# Side-chain replacements in a nanobody designed against dTDP-4-dehydrorhamnose 3,5-epimerase

Target, bacterial dTDP-4-dehydrorhamnose 3,5-epimerase: MIHYQADPDLAGVYLIEPDCYGDARGYFAETYRTADFAATVAPRPWVQENESSSVRGVLRGLHLQRGEASQAKLVRCVVGEIIDLIVDLRRDSDTYGQWRSYHLSEQNHRQLYIPREFAHGFLVLSEQAKFLYKVDNGYAPESELCIRYDDPQLAIPWESWGISSEELILSDKDLRGISLADYTASRF

Starting nanobody: DVQLVESGGGLVQPGGSLRLSCAYSGSTYGISVLDWYRQAPGKERELVAGILIHPFLPADSTNYADSVKGRFTISRDSAKNTVYLQMNSLKPEDTAVYYCNAEEDREEFEIHYWGQGTQVTVSS

Computed backbone of the complex, before any changes:
Amino acid sequence: MIHYQADPDLAGVYLIEPDCYGDARGYFAETYRTADFAATVAPRPWVQENESSSVRGVLRGLHLQRGEASQAKLVRCVVGEIIDLIVDLRRDSDTYGQWRSYHLSEQNHRQLYIPREFAHGFLVLSEQAKFLYKVDNGYAPESELCIRYDDPQLAIPWESWGISSEELILSDKDLRGISLADYTASRF
Amino acid sequence: DVQLVESGGGLVQPGGSLRLSCAYSGSTYGISVLDWYRQAPGKERELVAGILIHPFLPADSTNYADSVKGRFTISRDSAKNTVYLQMNSLKPEDTAVYYCNAEEDREEFEIHYWGQGTQVTVSS
């Protein structure tokens, strides 16, 4: 059985916890069932699934794709543990500019459903983490934007999760993301 | 593959000006970052100026090393696929080989490309 919990504040976001059945041989979990997901969360025709491996201190994000290429995501951490972080960038949302974080790990089997028009990122807490995700739109680099991880309006407390600012590992592009203020002022 | 060709280097007197050009071509997925680096003899390569391209915003983001702020200007002409570095008020400490660098996005990975460099010499 798969348990779906709507986020109490961010409309359309779901924390998803499959039941895990174990014995001396290991465990089994049904992690995705199309009919249940479509009835409870959203009818999503997933078109691409990606896997990444990252070392401790890697921070990827905060990414989104704009316009017709926007992406809903279903994400999970299959090895290790991460802080998954989302920012509501839906321009008509009552929660625009609010962020939430979720601890996803190999141990807790949690998944996160992220509607379109959220910025997304994650921070690796374990020595290695493998991150697996489905998207309902393919990669469109001309539509991709990055919101600064250290944006002063968001004021995300990355160091509170045990990785100092000196330990963070980001790509050059992610280090040069735009501010939330600039994103808000944009007209697309 | 992305190809980068620098030009515009040379010998100049202190207080003079030069404009460096970098023509880029061959990108399949689009260029997201265009940077100028420099390397003086016996020193590490350092970032001088950079552009982050924002396809859906009215302007790209630029950044500069503290040592060149107010003297150097980075710009690009997307119709010509060329990035420029306008260098004014040149000093002897600006003497270096200047390299063009580009990032091409491949989803969760980026590939960096480097030009061969162009020499700038500021002689007093």

All structures and outcomes were computational predictions, and none was confirmed by experiment.

## Positions across the CDR loops

Step 1 introduced E108R in CDR3 (residues are numbered sequentially along each chain). Glu108 had no assignable contacts, because the starting design could not be placed reliably on the target. Predicted affinity went down. The variant's placement was equally uncertain, leaving no structural explanation.

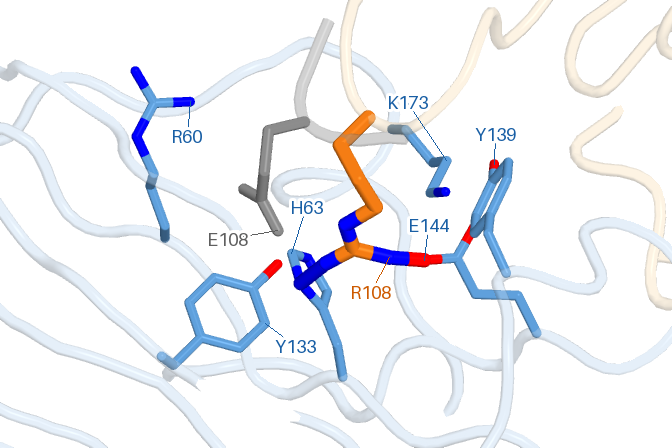
E108R near target Arg60, His63 and Lys173, with the old side chain in gray, the new one in orange and target residues in blue. Only one of the repeated predictions is pictured each time, with dashes for its possible hydrogen bonds; the text follows the consensus of the predictions, so the two can differ.

Step 2 made L52T in CDR2, where the partners of Leu52 were likewise undefined. Modelled affinity for the target improved. The complex now had a credible arrangement, with Thr52 resting against target Arg176. A smaller, more polar side chain may have suited this charged neighbor better. The variant became the incumbent, the best design so far and the basis for subsequent comparison.

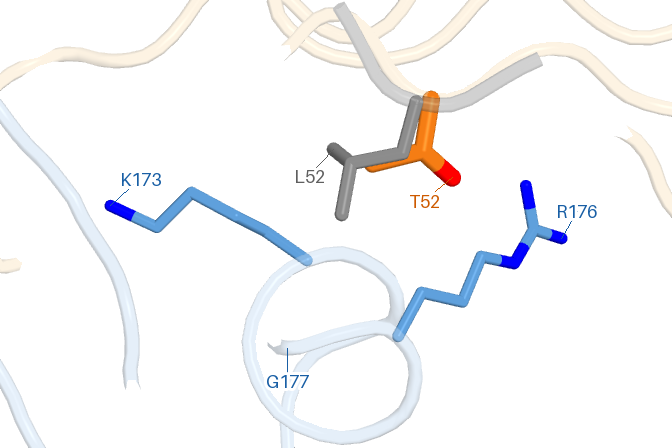
L52T with target Lys173, Arg176 and Gly177.

In step 3, H112K replaced a CDR3 histidine that only grazed target Asp172. The change was predicted to help binding and was kept. Lys112 formed a salt bridge with Asp172, probably because its long, positively charged side chain could reach the carboxylate. Binder Val33 and Glu103 also gained contacts with Asp172, and binder Tyr29 with target Tyr139.

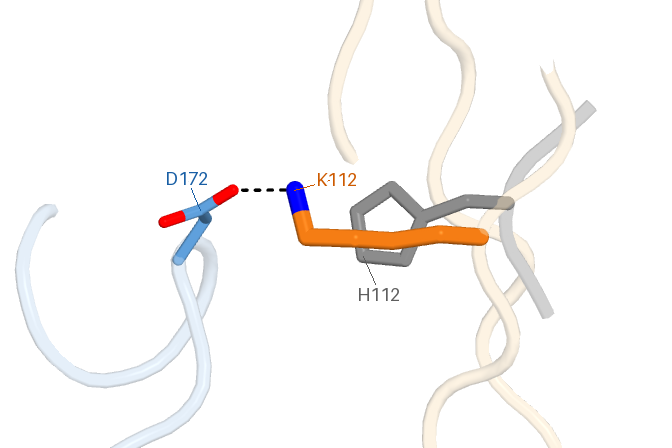
H112K with target Asp172.

Step 4 tested G30Q in CDR1, where the glycine had marginal contact with target Pro141. The variant was expected to bind about as strongly as the incumbent. Gln30 lay against Pro141, but the added contact apparently contributed little, and Gly30 stayed.

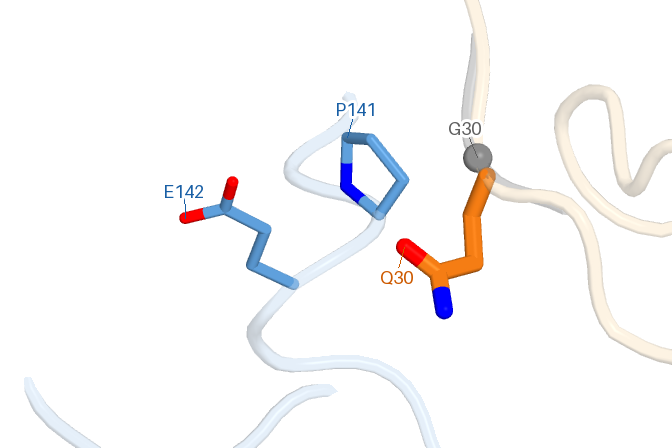
G30Q with target Pro141 and Glu142.

Step 5 combined E107Q and E108H in CDR3. Glu107 had hydrogen-bonded to target Gln48 and Asn50 and leaned on target Tyr139. Glu108 had made a backbone hydrogen bond to target Arg60, a hydrogen bond to His63 and a salt bridge with Lys173. Predicted affinity went up, and both replacements were carried forward.

Gln107 preserved the glutamate's contacts without its charge. His108 gave up the salt bridge, kept the Arg60 and His63 bonds, packed against target His63 and Glu144, and hydrogen-bonded to the latter. Shedding negative charge near Glu144 may have helped, but neither replacement could be credited individually.

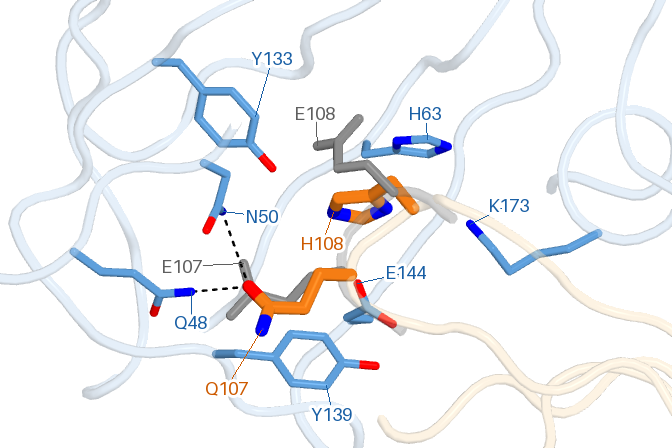
E107Q and E108H with target Gln48, Asn50, His63, Tyr139, Glu144 and Lys173.

## The target's 139–145 and 171–178 segments

Step 6 paired G50L and P55E in CDR2. Gly50 had brushed target Arg176, and Pro55 had rested on target Glu142. Modelled affinity worsened sharply, and the pair was rejected. The nanobody no longer had a dependable placement. Crowding by leucine or repulsion between Glu55 and target Glu142 was plausible, although neither could be established.

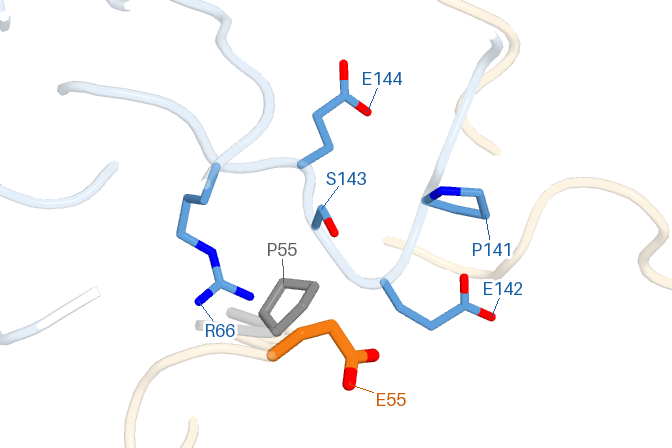
P55E with target Pro141, Glu142, Ser143 and Glu144.

Step 7 introduced R106Y at a CDR3 arginine that had no consistent partner on the target. The change was predicted to hurt binding and was set aside. Tyr106 packed against target Tyr139, but binder Glu110 lost its salt bridge and packing with target Lys173, and binder Glu103 its packing with target Asp172. In this background, those losses may have outweighed the aromatic contact.

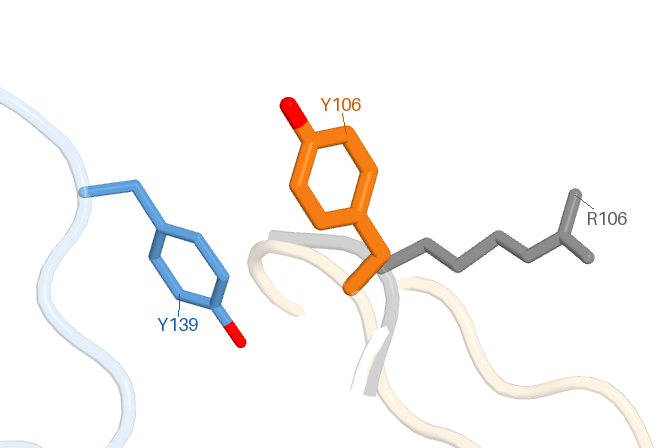
R106Y with target Tyr139.

Step 8 made G50P and P55S, at the glycine skimming target Arg176 and the proline lying on target Glu142. Computed binding was weaker than in the incumbent, which was retained. Pro50 still hardly reached Arg176, while Ser55 stayed against Glu142 and added hydrogen bonds to the backbone of target Glu142 and Glu144. These contacts did not explain the decline. Removing a glycine and relocating a proline could have strained the loop.

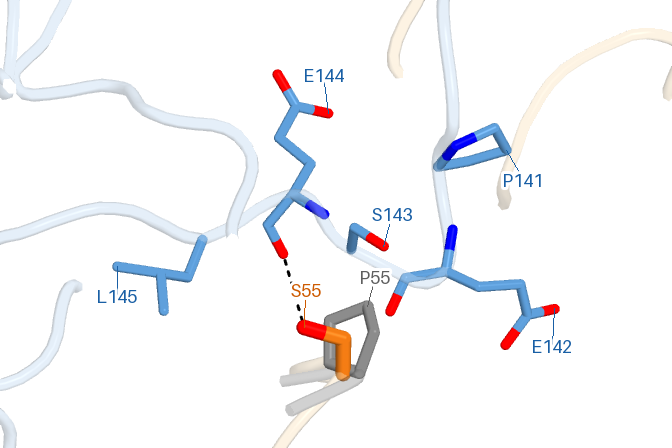
P55S with target Glu142, Ser143 and Glu144.

In step 9, V33A shortened a CDR1 side chain that packed against target Asp172 and Lys173. Predicted affinity fell steeply, and Val33 was kept. The alanine variant could not be positioned reliably, suggesting that the branched valine filled space needed to seat the nanobody against this loop.

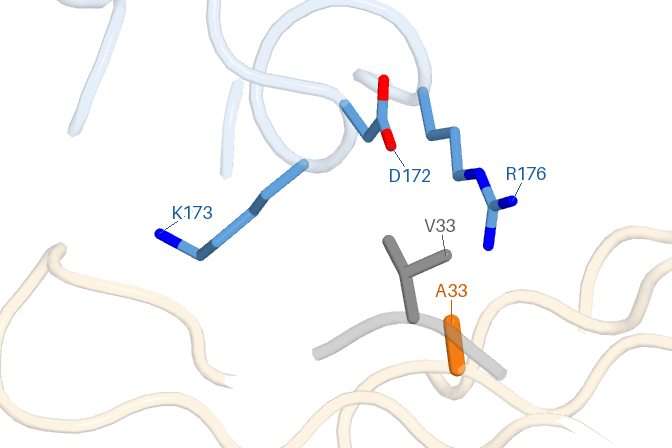
V33A with target Asp172, Lys173 and Arg176.

Step 10 combined F56A in CDR2 with R106Y in CDR3. Phe56 had packed against target Arg66, Ser143, Leu145 and Phe188, whereas Arg106 had lacked a stable contact. Modelled affinity improved greatly, and this variant became the incumbent.

Ala56 lost Phe188 but retained the other partners and formed a main-chain hydrogen bond with the backbone of target Glu144. Binder Leu57 gained contact with target Leu145, and Tyr106 again met target Tyr139. Some contacts disappeared, including a salt bridge from binder Asp105 to target Lys173. Because this variant differed from that of step 7 only by F56A, the alanine accounted for the reversal, at least alongside Tyr106. Removing the ring probably let the CDR2 backbone approach the target more closely.

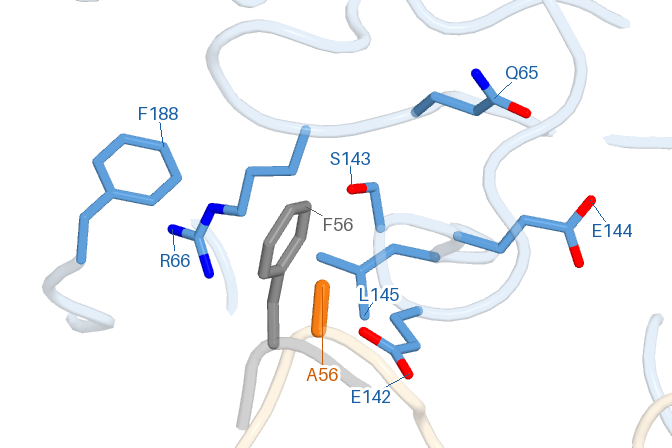
F56A with target Arg66, Ser143, Glu144, Leu145 and Phe188.

## Residues around target Lys173 and Arg176

Step 11 tested E110P in CDR3. Glu110 had packed against target Ser171 and Lys173, hydrogen-bonding to the former and forming a salt bridge with the latter, while lying near the similarly charged target Asp174. The change was roughly neutral for predicted binding and was not adopted. Pro110 kept only the Ser171 packing. Binder His108 lost its backbone bond to target Arg60 but gained packing on target Glu144, and binder Phe109 reached Arg60. New packing and relief from repulsion may have balanced the lost bonds.

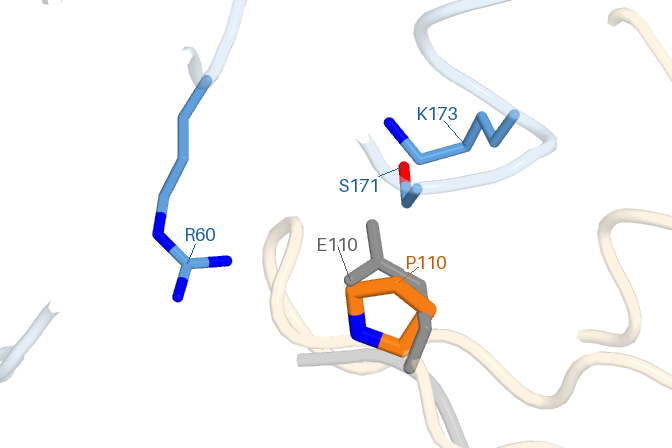
E110P with target Arg60, Ser171 and Lys173.

Step 12 joined H54R in CDR2 with H108E in CDR3. His54 had rested on target Ile178. His108 had packed on target His63 and hydrogen-bonded to His63, Lys173 and, through its backbone, Arg60. The variant was expected to bind more weakly than the incumbent and was discarded.

Arg54 kept the Ile178 contact and bonded to the backbone of target Arg176. Glu108 added a salt bridge with target Arg60 but lost His63 and Lys173. Binder Ala56 switched its backbone bond from target Glu144 to Glu142, and binder Ser32 left Lys173. This shift may have been costly, though it could not be assigned to either replacement.

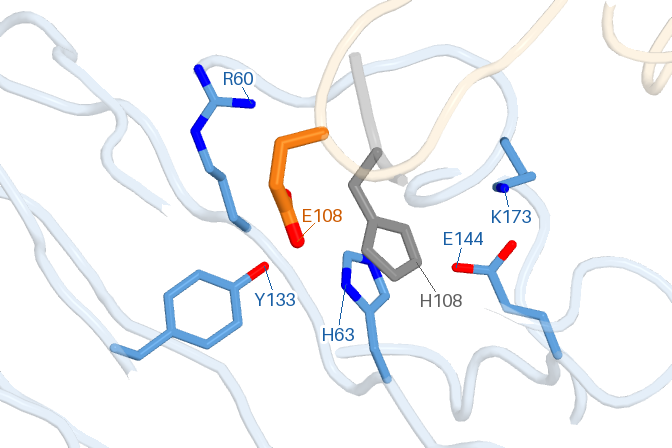
H108E with target Arg60, His63, Glu144 and Lys173.

Step 13 combined V33A with D105N in CDR3. Val33 had sat against target Asp172 and Lys173, and Asp105 against Lys173, close to the negative charge of target Glu144. Predicted affinity dropped markedly, and the incumbent stood. Asn105 gained hydrogen bonds to target Tyr139 and Glu144, but Ala33 merely grazed target Arg176. Binder Ser32 lost its Lys173 contact, and binder Ala56 its backbone bond. Given step 9, loss of the valine was the likelier cause.

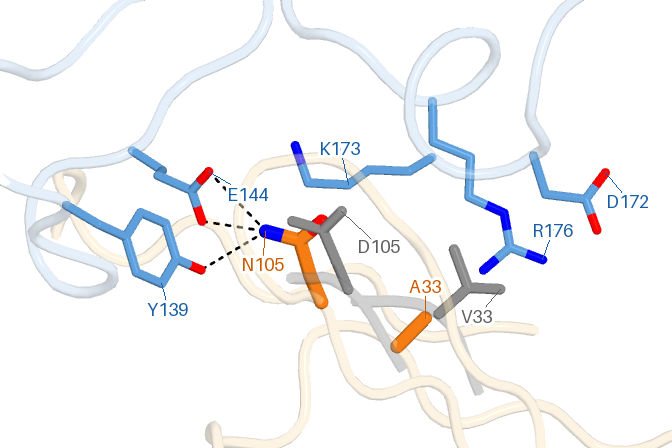
V33A and D105N with target Tyr139, Glu144, Asp172, Lys173 and Arg176.

Step 14 paired E103I with D105N in CDR3. Glu103 had hydrogen-bonded to the backbone of target Lys173 while lying near the acidic Asp172, and Asp105 had touched Lys173 near target Glu144. Modelled affinity worsened, so neither was kept. Ile103 packed on Asp172 without the hydrogen bond, and Asn105 only skimmed target Tyr139 and Lys173. Binder Val33 lost Asp172 and gained target Arg176, while binder Ser32 lost Lys173. The disturbed fit apparently cost more than removing the like-charge pairs returned.

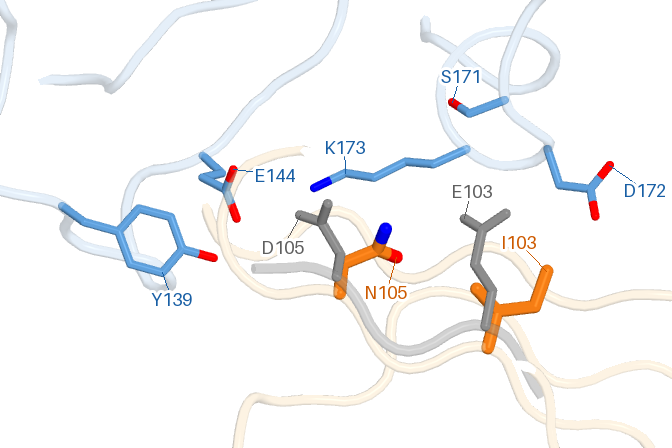
E103I and D105N with target Tyr139, Glu144, Asp172 and Lys173.

Step 15 introduced I51F in CDR2, where the isoleucine scarcely reached target Arg176. The change was predicted to impair binding and was rejected. Phe51 remained just as peripheral, yet binder Glu110 lost its packing and salt bridge with target Lys173. The larger ring may have acted indirectly, by altering the nanobody's own packing.

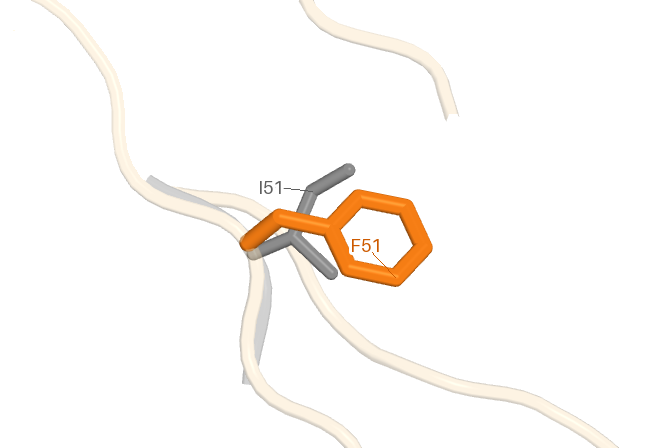
Close-up of I51F, with no target residue near enough to be drawn.

Step 16 combined V33A and H108E, replacing the valine against target Asp172 and Lys173 and the histidine bonded to target Arg60, His63 and Lys173. Computed binding was far weaker than in the incumbent, which remained in place. Ala33 packed on target Arg176 instead, and Glu108 formed a salt bridge with Arg60 and a hydrogen bond with His63. The Ser32 contact and Ala56 backbone bond of the binder again disappeared. As with the other Ala33 variants, the missing valine was the probable main cause.

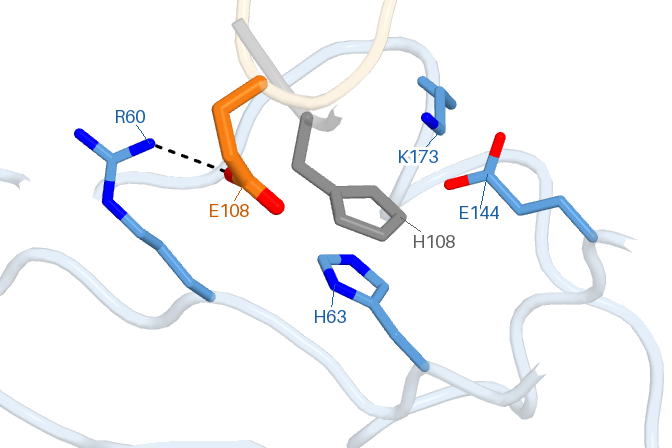
H108E with target Arg60, His63, Glu144 and Lys173.

Step 17 made D105N and H108E. Asp105 had lain against target Lys173 near Glu144, and His108 had engaged target Arg60, His63 and Lys173. Predicted affinity was essentially flat, and the incumbent was retained. Asn105 kept the Lys173 packing without the repulsion. Glu108 kept the hydrogen bonds to Arg60 and His63 and added a salt bridge with Arg60, while binder Glu110 lost target Ser171 and Lys173. Gains and losses appeared to cancel, suggesting that histidine was not essential at position 108.

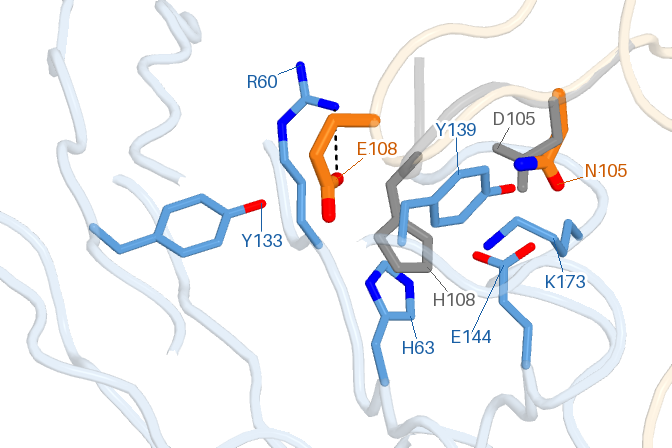
D105N and H108E with target Arg60, His63, Tyr139, Glu144 and Lys173.

## The complete interface

The best design overall came from step 10 and carried L52T, F56A, R106Y, E107Q, E108H and H112K. It was predicted to bind far better than the starting nanobody, with a confidently modelled interface.

Final nanobody: DVQLVESGGGLVQPGGSLRLSCAYSGSTYGISVLDWYRQAPGKERELVAGITIHPALPADSTNYADSVKGRFTISRDSAKNTVYLQMNSLKPEDTAVYYCNAEEDYQHFEIKYWGQGTQVTVSS

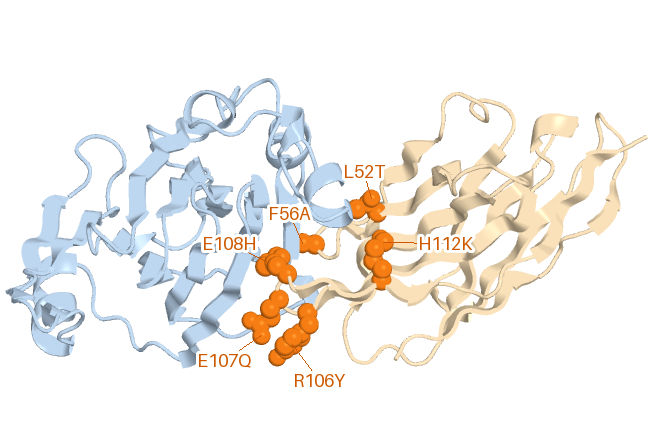
The whole final complex, with the target in pale blue, the binder in pale orange and side chains that differ from the start as orange spheres.

Along target residues 171–178, the predictions favored valine at binder position 33 against Asp172 and Lys173, a small polar threonine at 52 against Arg176, and lysine at 112 opposite Asp172. Binder Ser32, Asp35, His54 and Glu103 also contacted this stretch, as did Glu110, which tolerated replacement by proline.

At target residues 142–145, they favored alanine over phenylalanine at binder position 56, with a backbone bond to Glu144 and binder Leu57 against Leu145. Binder Tyr106, against target Tyr139, was favored only together with Ala56. The neutral hydrogen-bonding pair Gln107 and His108 suited target Gln48, Asn50, Arg60 and His63.

The predictions most consistently disfavored shrinking binder Val33. They also argued against phenylalanine at 51, arginine at 108 in the starting background, the joint replacements of Gly50 and Pro55, and the pairs H54R with H108E and E103I with D105N. An added hydrogen bond or salt bridge did not by itself raise predicted affinity, and was generally a poor trade when existing contacts around target Lys173 and Glu144 were displaced.